# Mutational analysis of a minibinder against a DUF2258 protein

The target was a DUF2258 domain-containing protein from the TACK group.

Target sequence: MPTLSTGLIIAGAYADKLRRTLFAQLSDRVKSGEIDSKEVARAAAEVNQLLFNIIVEDLKMNKGDVVRVRVDYEIEGSQIKWNYSTLQLEAFKRIDDNQVMDVVKKRIQELG

Starting binder sequence: GEEMSEEEMMRKIEEDELEYSVELLKKKKKDPEKYREILLNILDLVENHPELKDLFIEKLKEN

Predicted complex (target, then binder):
Amino acid sequence: MPTLSTGLIIAGAYADKLRRTLFAQLSDRVKSGEIDSKEVARAAAEVNQLLFNIIVEDLKMNKGDVVRVRVDYEIEGSQIKWNYSTLQLEAFKRIDDNQVMDVVKKRIQELG
Amino acid sequence: GEEMSEEEMMRKIEEDELEYSVELLKKKKKDPEKYREILLNILDLVENHPELKDLFIEKLKEN
Repeated sequence: MPTLSTGLIIAGAYADKLRRTLFAQLSDRVKSGEIDSKEVARAAAEVNQLLFNIIVEDLKMNKGDVVRVRVDYEIEGSQIKWNYSTLQLEAFKRIDDNQVMDVVKKRIQELG
Repeated sequence: GEEMSEEEMMRKIEEDELEYSVELLKKKKKDPEKYREILLNILDLVENHPELKDLFIEKLKEN
């Protein structure tokens, strides 16, 4: 059962990374005609809608946060079937840049 | 004449994904919560790919 993984990515890029990774994994089958490119698009649309609902709507993540998505899928009769019971999402919130730089500036001043 | 480049194929896949999502949007007209979620997801796709705006409008206007 093949696995799709985005790796750690900027949260705003989850959909683009997923789409590109899925196509890259299936490109030989698309070129041979075993899987229609429209089926790759349909599968991407399905899971990207789910991820939008989770990442953007439910978790309210900012585009500069970080996520990692992992999910298995099967190829059955030229159709892609996501195995959602295997879906794993890691979510990482970015510390506010102003807060970070205030700490940095304070420590740099202490060296003086 | 030559085989479609990776970038050309990715563009086709993005367009097909948009079309599928608009079809799903239209099927959820009677479910306001789902309609909203699908619409906002489409708008996020178009924000990242502004060249898809005209296609989105075209597909939305179809029956």

All structures and binding effects described here were computed rather than measured, and would need confirming by experiment.

## E6D, I13A, E17Q and N41Q

In the starting binder, I13 lay against target R19, F23 and A41, while E17 formed a salt bridge with R19, touched A44 and A45, and hydrogen-bonded to N48. Binder N41 contacted target Q49 and F52, and E6 had no lasting partner.

This design underperformed the start by a wide margin in silico. It could not be placed reliably on the target, perhaps because both nonpolar bulk and a salt bridge were removed.

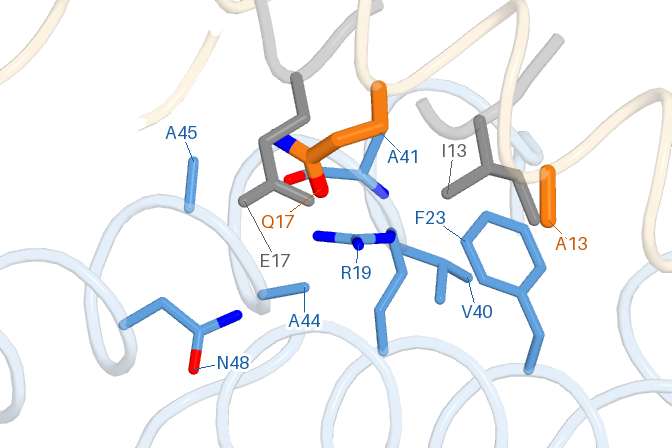
E17Q and I13A near target R19, F23 and N48, with old side chains gray, new ones orange and target residues blue. Here and below, any dashes link polar atoms that lie close in one sampled model; the discussion ignores those that don't recur across predictions.

## M10S, Y20F, L40E and D44N

Binder M10 touched target R19, R20 and F23, and Y20 rested on R42 and A45. Binder L40 and D44 both met target F52, with D44 also pairing with K63.

Predicted stability was about unchanged, so the start remained the running best. S10 hydrogen-bonded to target R20, F20 covered K38, A41 and R42, and E40 and N44 stayed on F52. These contacts may have offset the lost salt bridge and E40's proximity to the like-charged target E57.

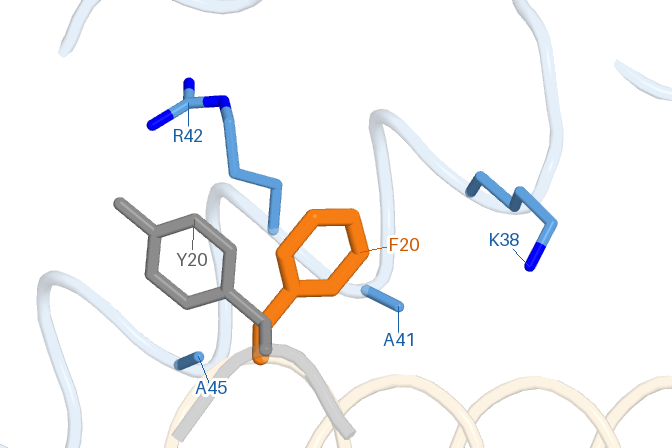
Y20F beside target K38, A41, R42 and A45.

## M9F and E14V

In the binder's first helix, M9 contacted target F23 and E14 contacted R19. Replacing both was predicted to destabilize the complex greatly. F9 reached target V30 as well as F23, but V14 only grazed R19, which also lost contact with binder I13. Valine, short and poorly suited to helices, may have loosened the packing there, although F9 could share responsibility.

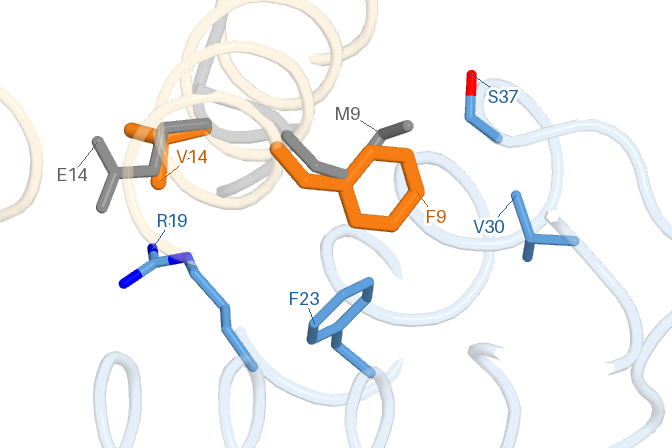
M9F and E14V near target R19, F23 and V30.

## D16Y and D44M

Binder D16 and D44 formed salt bridges with target K38 and K63, respectively. The design outperformed the start in silico and became the running best. Y16 lay across target S37, K38 and A41, while M44 met Y14 and F52. Exposed salt bridges often contribute little because water competes for the charges, so burying nonpolar surface was plausibly a favorable exchange at one or both sites.

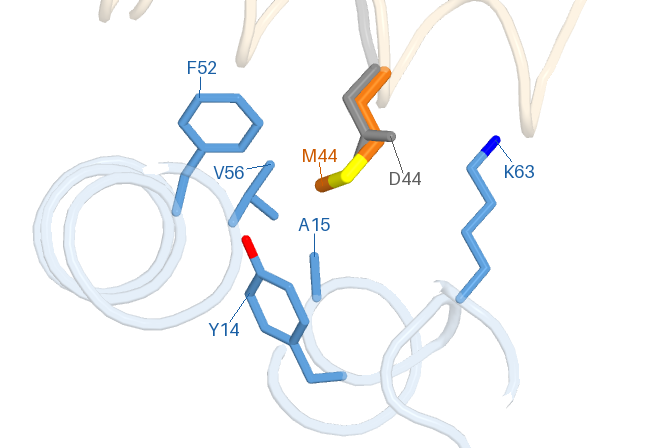
D44M among target Y14, F52 and K63.

## G1N, I13L, E14M and L24Q

Binder I13 sat against target R19, F23 and A41, and E14 against R19; G1 and L24 made no persistent target contact. Together, the mutations were predicted to stabilize the complex, and all four joined Y16 and M44 in the running best.

L13 added target S37 and V40 to its contacts, M14 stayed on R19, and binder E6 gained a salt bridge with target R20. Leucine suits helices better than isoleucine, and methionine can cover arginine's aliphatic stem, so either might have helped.

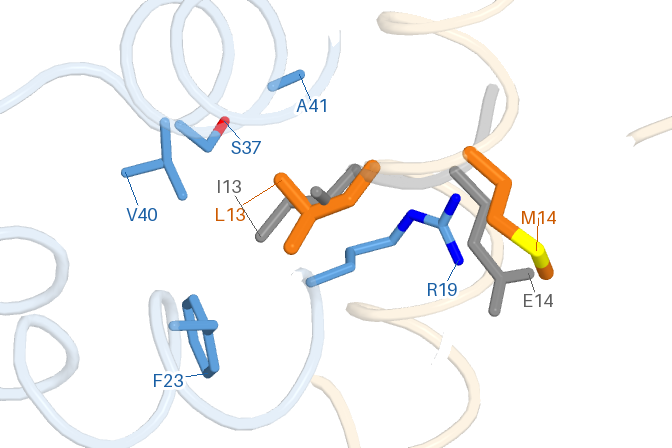
I13L and E14M with target R19, F23, S37, V40 and A41.

## E17L and L40F

Binder E17 paired with target R19 and touched A45, while L40 rested on F52. In silico, this design severely underperformed the running best, and no dependable binding arrangement emerged. Leucine could not balance the charge of target R19, a likely cause, though the larger F40 might also have interfered.

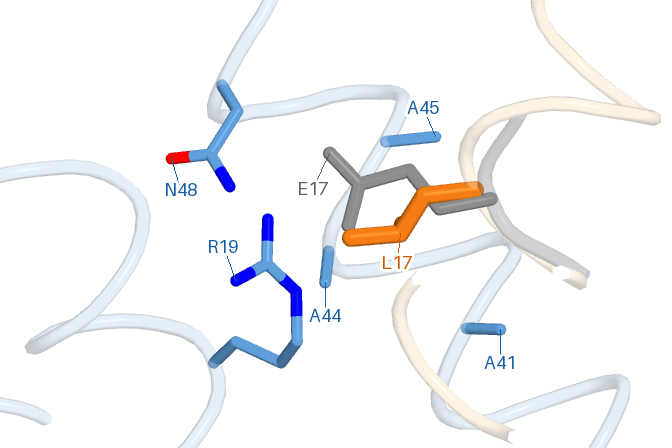
E17L overlaid on the earlier design's pose, near target R19 and A45.

## R36Q and H49N

Binder R36 formed a salt bridge with target E57, and the binder's loop residue H49 hydrogen-bonded to target D16. The pair of mutations was predicted to destabilize the complex. Q36 found no regular partner, N49 scarcely reached D16, and binder E6 and E7 lost their bridges to target R20. The neutral amides apparently could not replace the original polar links.

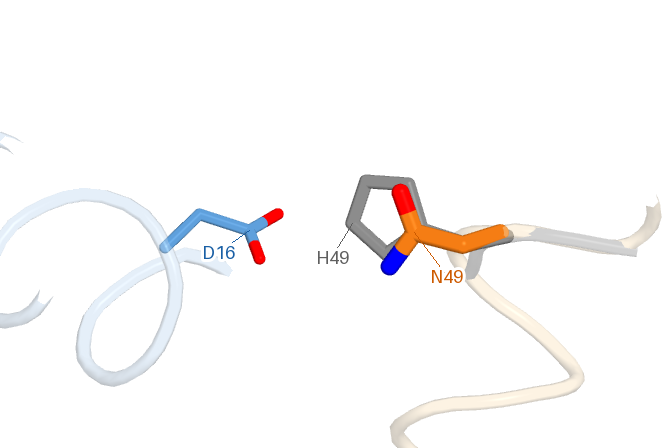
H49N beside target D16.

## L13M, E37D, I38N and M44S

Binder L13 occupied the patch around target F23, and M44 touched Y14 and F52. Binder E37 hydrogen-bonded to target N53 and made a backbone hydrogen bond with Q49, which binder I38 only brushed.

The design underperformed in silico. M13 and N38 kept similar contacts, but S44 lost target Y14 and nearly left F52, while D37 lost N53 and approached E57. Repulsion between the carboxylates, reduced packing or both could explain the result.

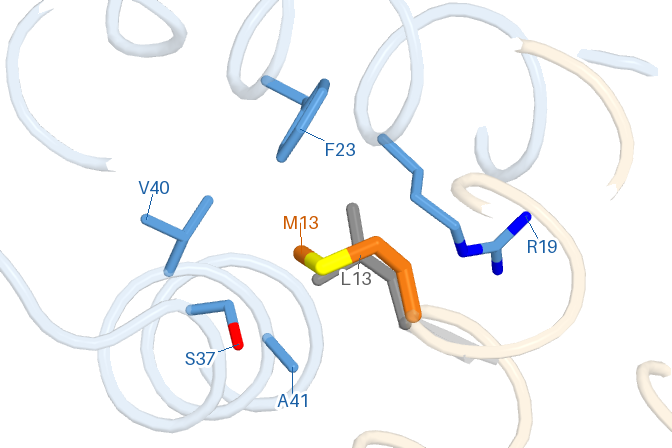
L13M among target R19, F23, V40 and A41.

## R11N and E37K

Binder R11 had no lasting target contact, whereas E37 bonded to target Q49 and N53. The design roughly matched the running best in silico and was not retained. K37 lost N53 but preserved the backbone bond with Q49, suggesting that the glutamate side chain was dispensable.

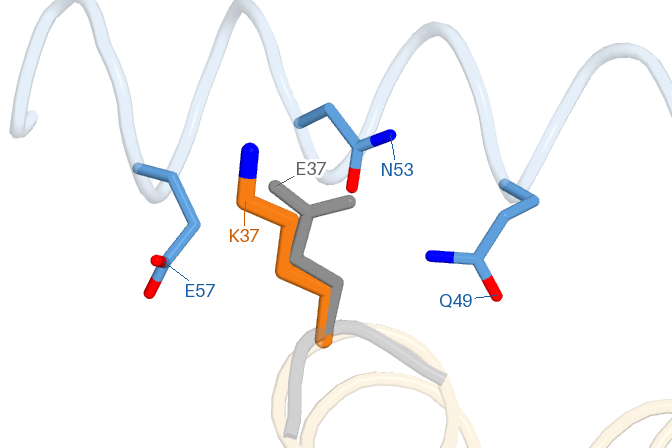
E37K near target Q49, N53 and E57.

## E3R and L45M

Binder E3 lay in a loop without a target partner, and L45 only skimmed target R19. These mutations neither stabilized nor destabilized the predicted complex appreciably, and were not kept. R3 remained free and M45 marginal, as expected of positions outside the main interface.

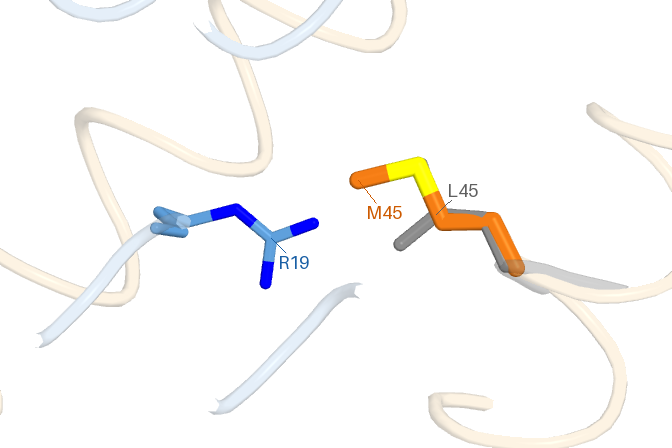
L45M beside target R19.

## E17I and R36N

Binder E17 and R36 formed salt bridges with target R19 and E57, respectively. A large destabilization was predicted, with no trustworthy placement of the binder. Removing a complementary charge from each helix may have left too little to orient them.

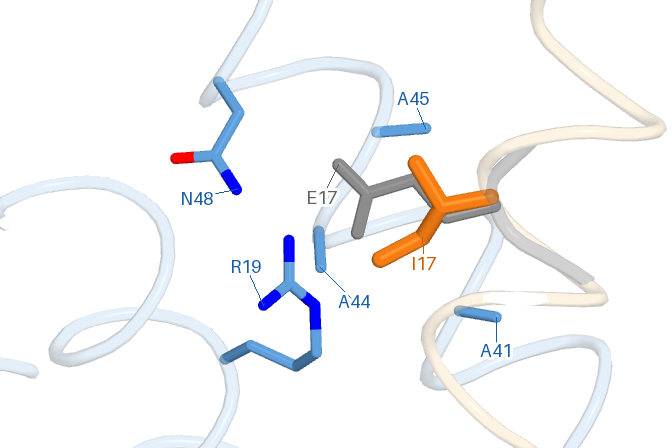
E17I overlaid on the earlier design's pose, near target R19 and A45.

## M9L and L13I

Binder M9 and L13 shared target F23, with L13 also touching R19, S37, V40 and A41. Performance in silico was level with the running best, which stayed in place. I13 kept all those contacts and L9 added target V30. This patch seemed to accept similar aliphatic residues, which argued against crediting the earlier gain to I13L alone.

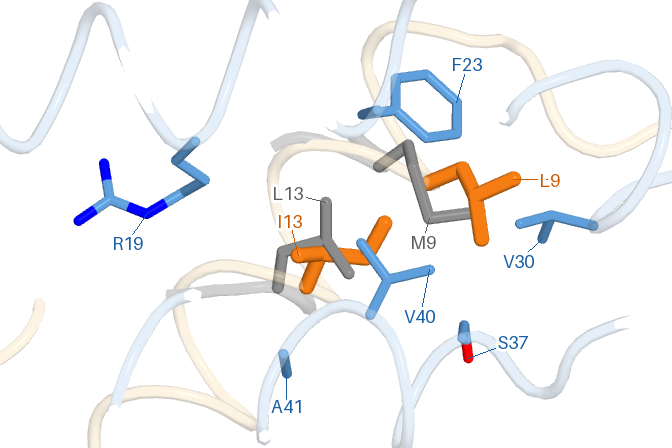
L13I and M9L with target F23, V30 and V40.

## E7D and I38Q

Binder E7 paired with target R20, while I38 hardly reached Q49. Predicted stability changed little, and neither mutation was carried forward. The shorter D7 lost its salt bridge, and Q38 gained a hydrogen bond to target Q49. Either the effects cancelled or both were minor.

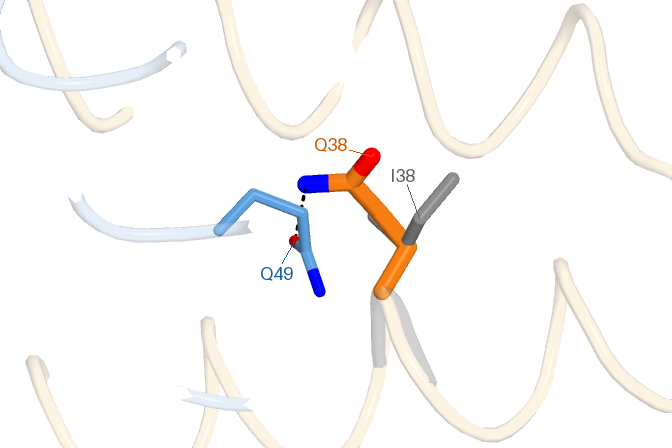
I38Q beside target Q49.

## E37K, M44D, L45M and N63Q

Binder E37 bonded to target Q49 and N53, M44 lay on Y14 and F52, and L45 grazed R19. Binder N63 had no regular partner.

The design performed comparably to the running best in silico and did not replace it. K37 again kept only the backbone bond, while D44 gave up target Y14 but retained F52 and recovered the K63 bridge. Tolerance of this reversion hinted that D16Y had mattered more than D44M, although neither was tested alone.

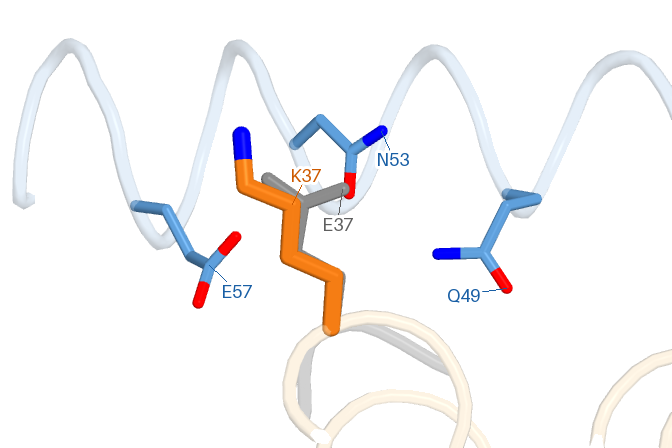
E37K with target Q49, N53 and E57.

## E7Q and E47P

Binder E7 and E47 were salt-bridged to target R20 and K63, respectively. This design underperformed heavily in silico, and neither new residue held a target contact. Because losing the E7 bridge had been tolerated before, E47P was the likelier cause: proline removed a charge and, lacking a backbone amide hydrogen, may have distorted the second helix.

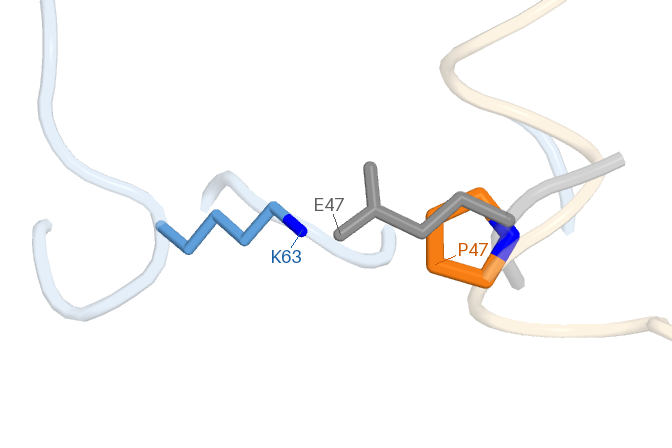
E47P beside target K63.

## E3Q, M9F, E37L and L40V

Binder M9 touched target F23, E37 bonded to Q49 and N53, and L40 met F52; binder E3 was unengaged. The combination was predicted to destabilize the complex. F9 and V40 kept the same partners, while L37 exchanged target N53 for E57. Placing leucine against a carboxylate may have been costly, but the contacts did not clearly explain the decline.

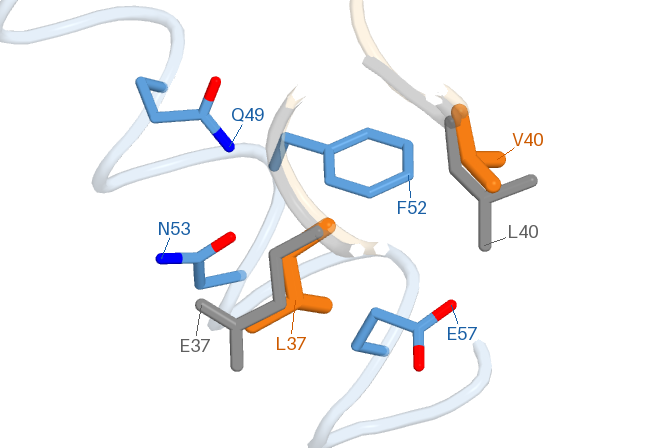
E37L and L40V near target Q49, F52, N53 and E57.

## E3S, M10V, I38V and N41F

Binder M10 contacted target R20 and F23, and N41 hydrogen-bonded to Q49 while touching F52. Binder I38 brushed target Q49, and E3 had no partner.

No clear difference emerged in silico, leaving the running best unchanged. V10 and V38 kept similar contacts, and F41 lay against target N48, Q49 and F52. Its ring may have compensated for the missing hydrogen bond.

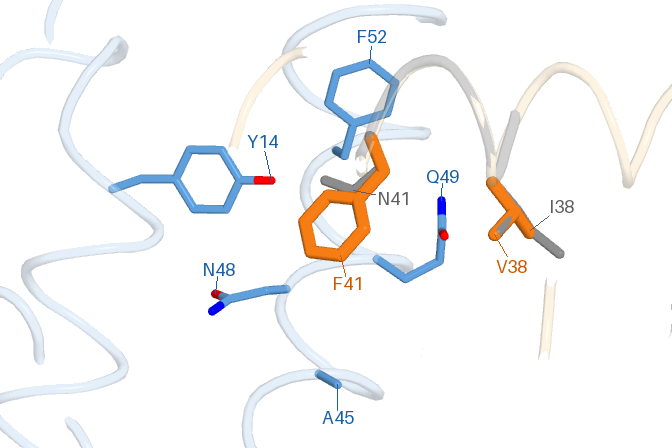
N41F and I38V near target N48, Q49 and F52.

## E6F and E17N

Binder E6 and E17 paired with the neighboring target arginines R20 and R19, respectively. The mutations were predicted to destabilize the complex sharply, and the binder's position became uncertain. Other designs had lost the bridge between E6 and R20 without penalty, pointing to E17N and suggesting that polarity could not substitute for glutamate's charge and reach.

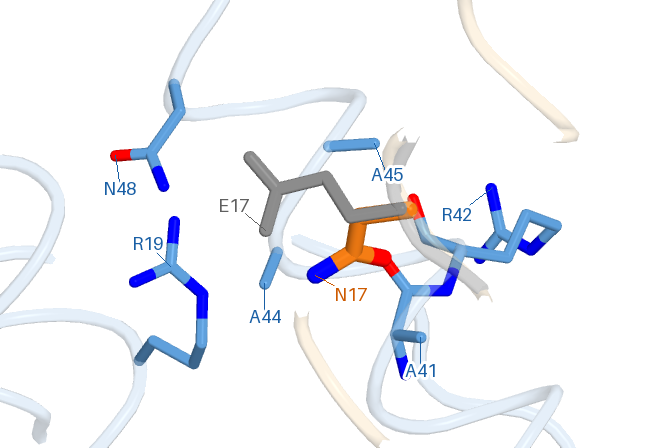
E17N overlaid on the earlier design's pose, near target R19, A45 and N48.

## The final design and the target's preferences

The overall best design carried G1N, I13L, E14M, D16Y, L24Q and D44M. It far outperformed the start in silico, with a confidently predicted interface.

Final binder sequence: NEEMSEEEMMRKLMEYELEYSVEQLKKKKKDPEKYREILLNILMLVENHPELKDLFIEKLKEN

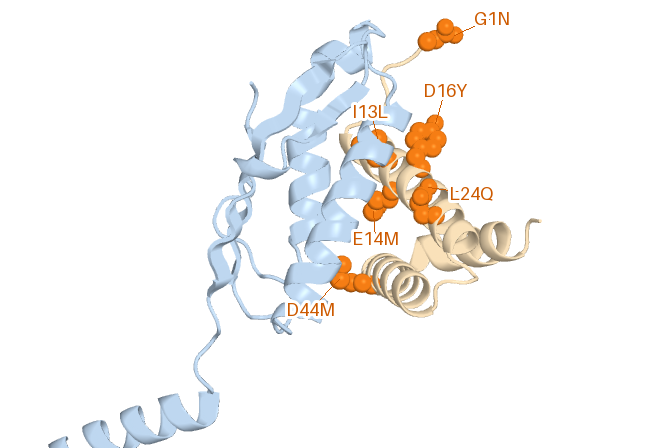
The final complex, with the target pale blue, the binder pale orange and side chains that differ from the start as orange spheres.

On the binder's first helix, the predictions favored glutamate at position 17, facing target R19. Every design replacing it lost a reliable binding arrangement, although each carried other mutations. They also favored leucine or isoleucine at 13 against target F23 and A41, and accepted either tyrosine or phenylalanine at 20. Methionine at 14 and tyrosine at 16, covering target R19 and K38 respectively, each accompanied a predicted gain.

On the second helix, binder positions 40, 41 and 44 covered target F52, with methionine or aspartate acceptable at 44. Around them, the predictions favored keeping binder R36, E47 and the loop residue H49 opposite target E57, K63 and D16. Judging from combined mutations, they disfavored proline at binder position 47, small residues at 13, 14 or 44 (alanine, valine and serine, respectively), phenylalanine at 9, and aspartate or leucine at 37.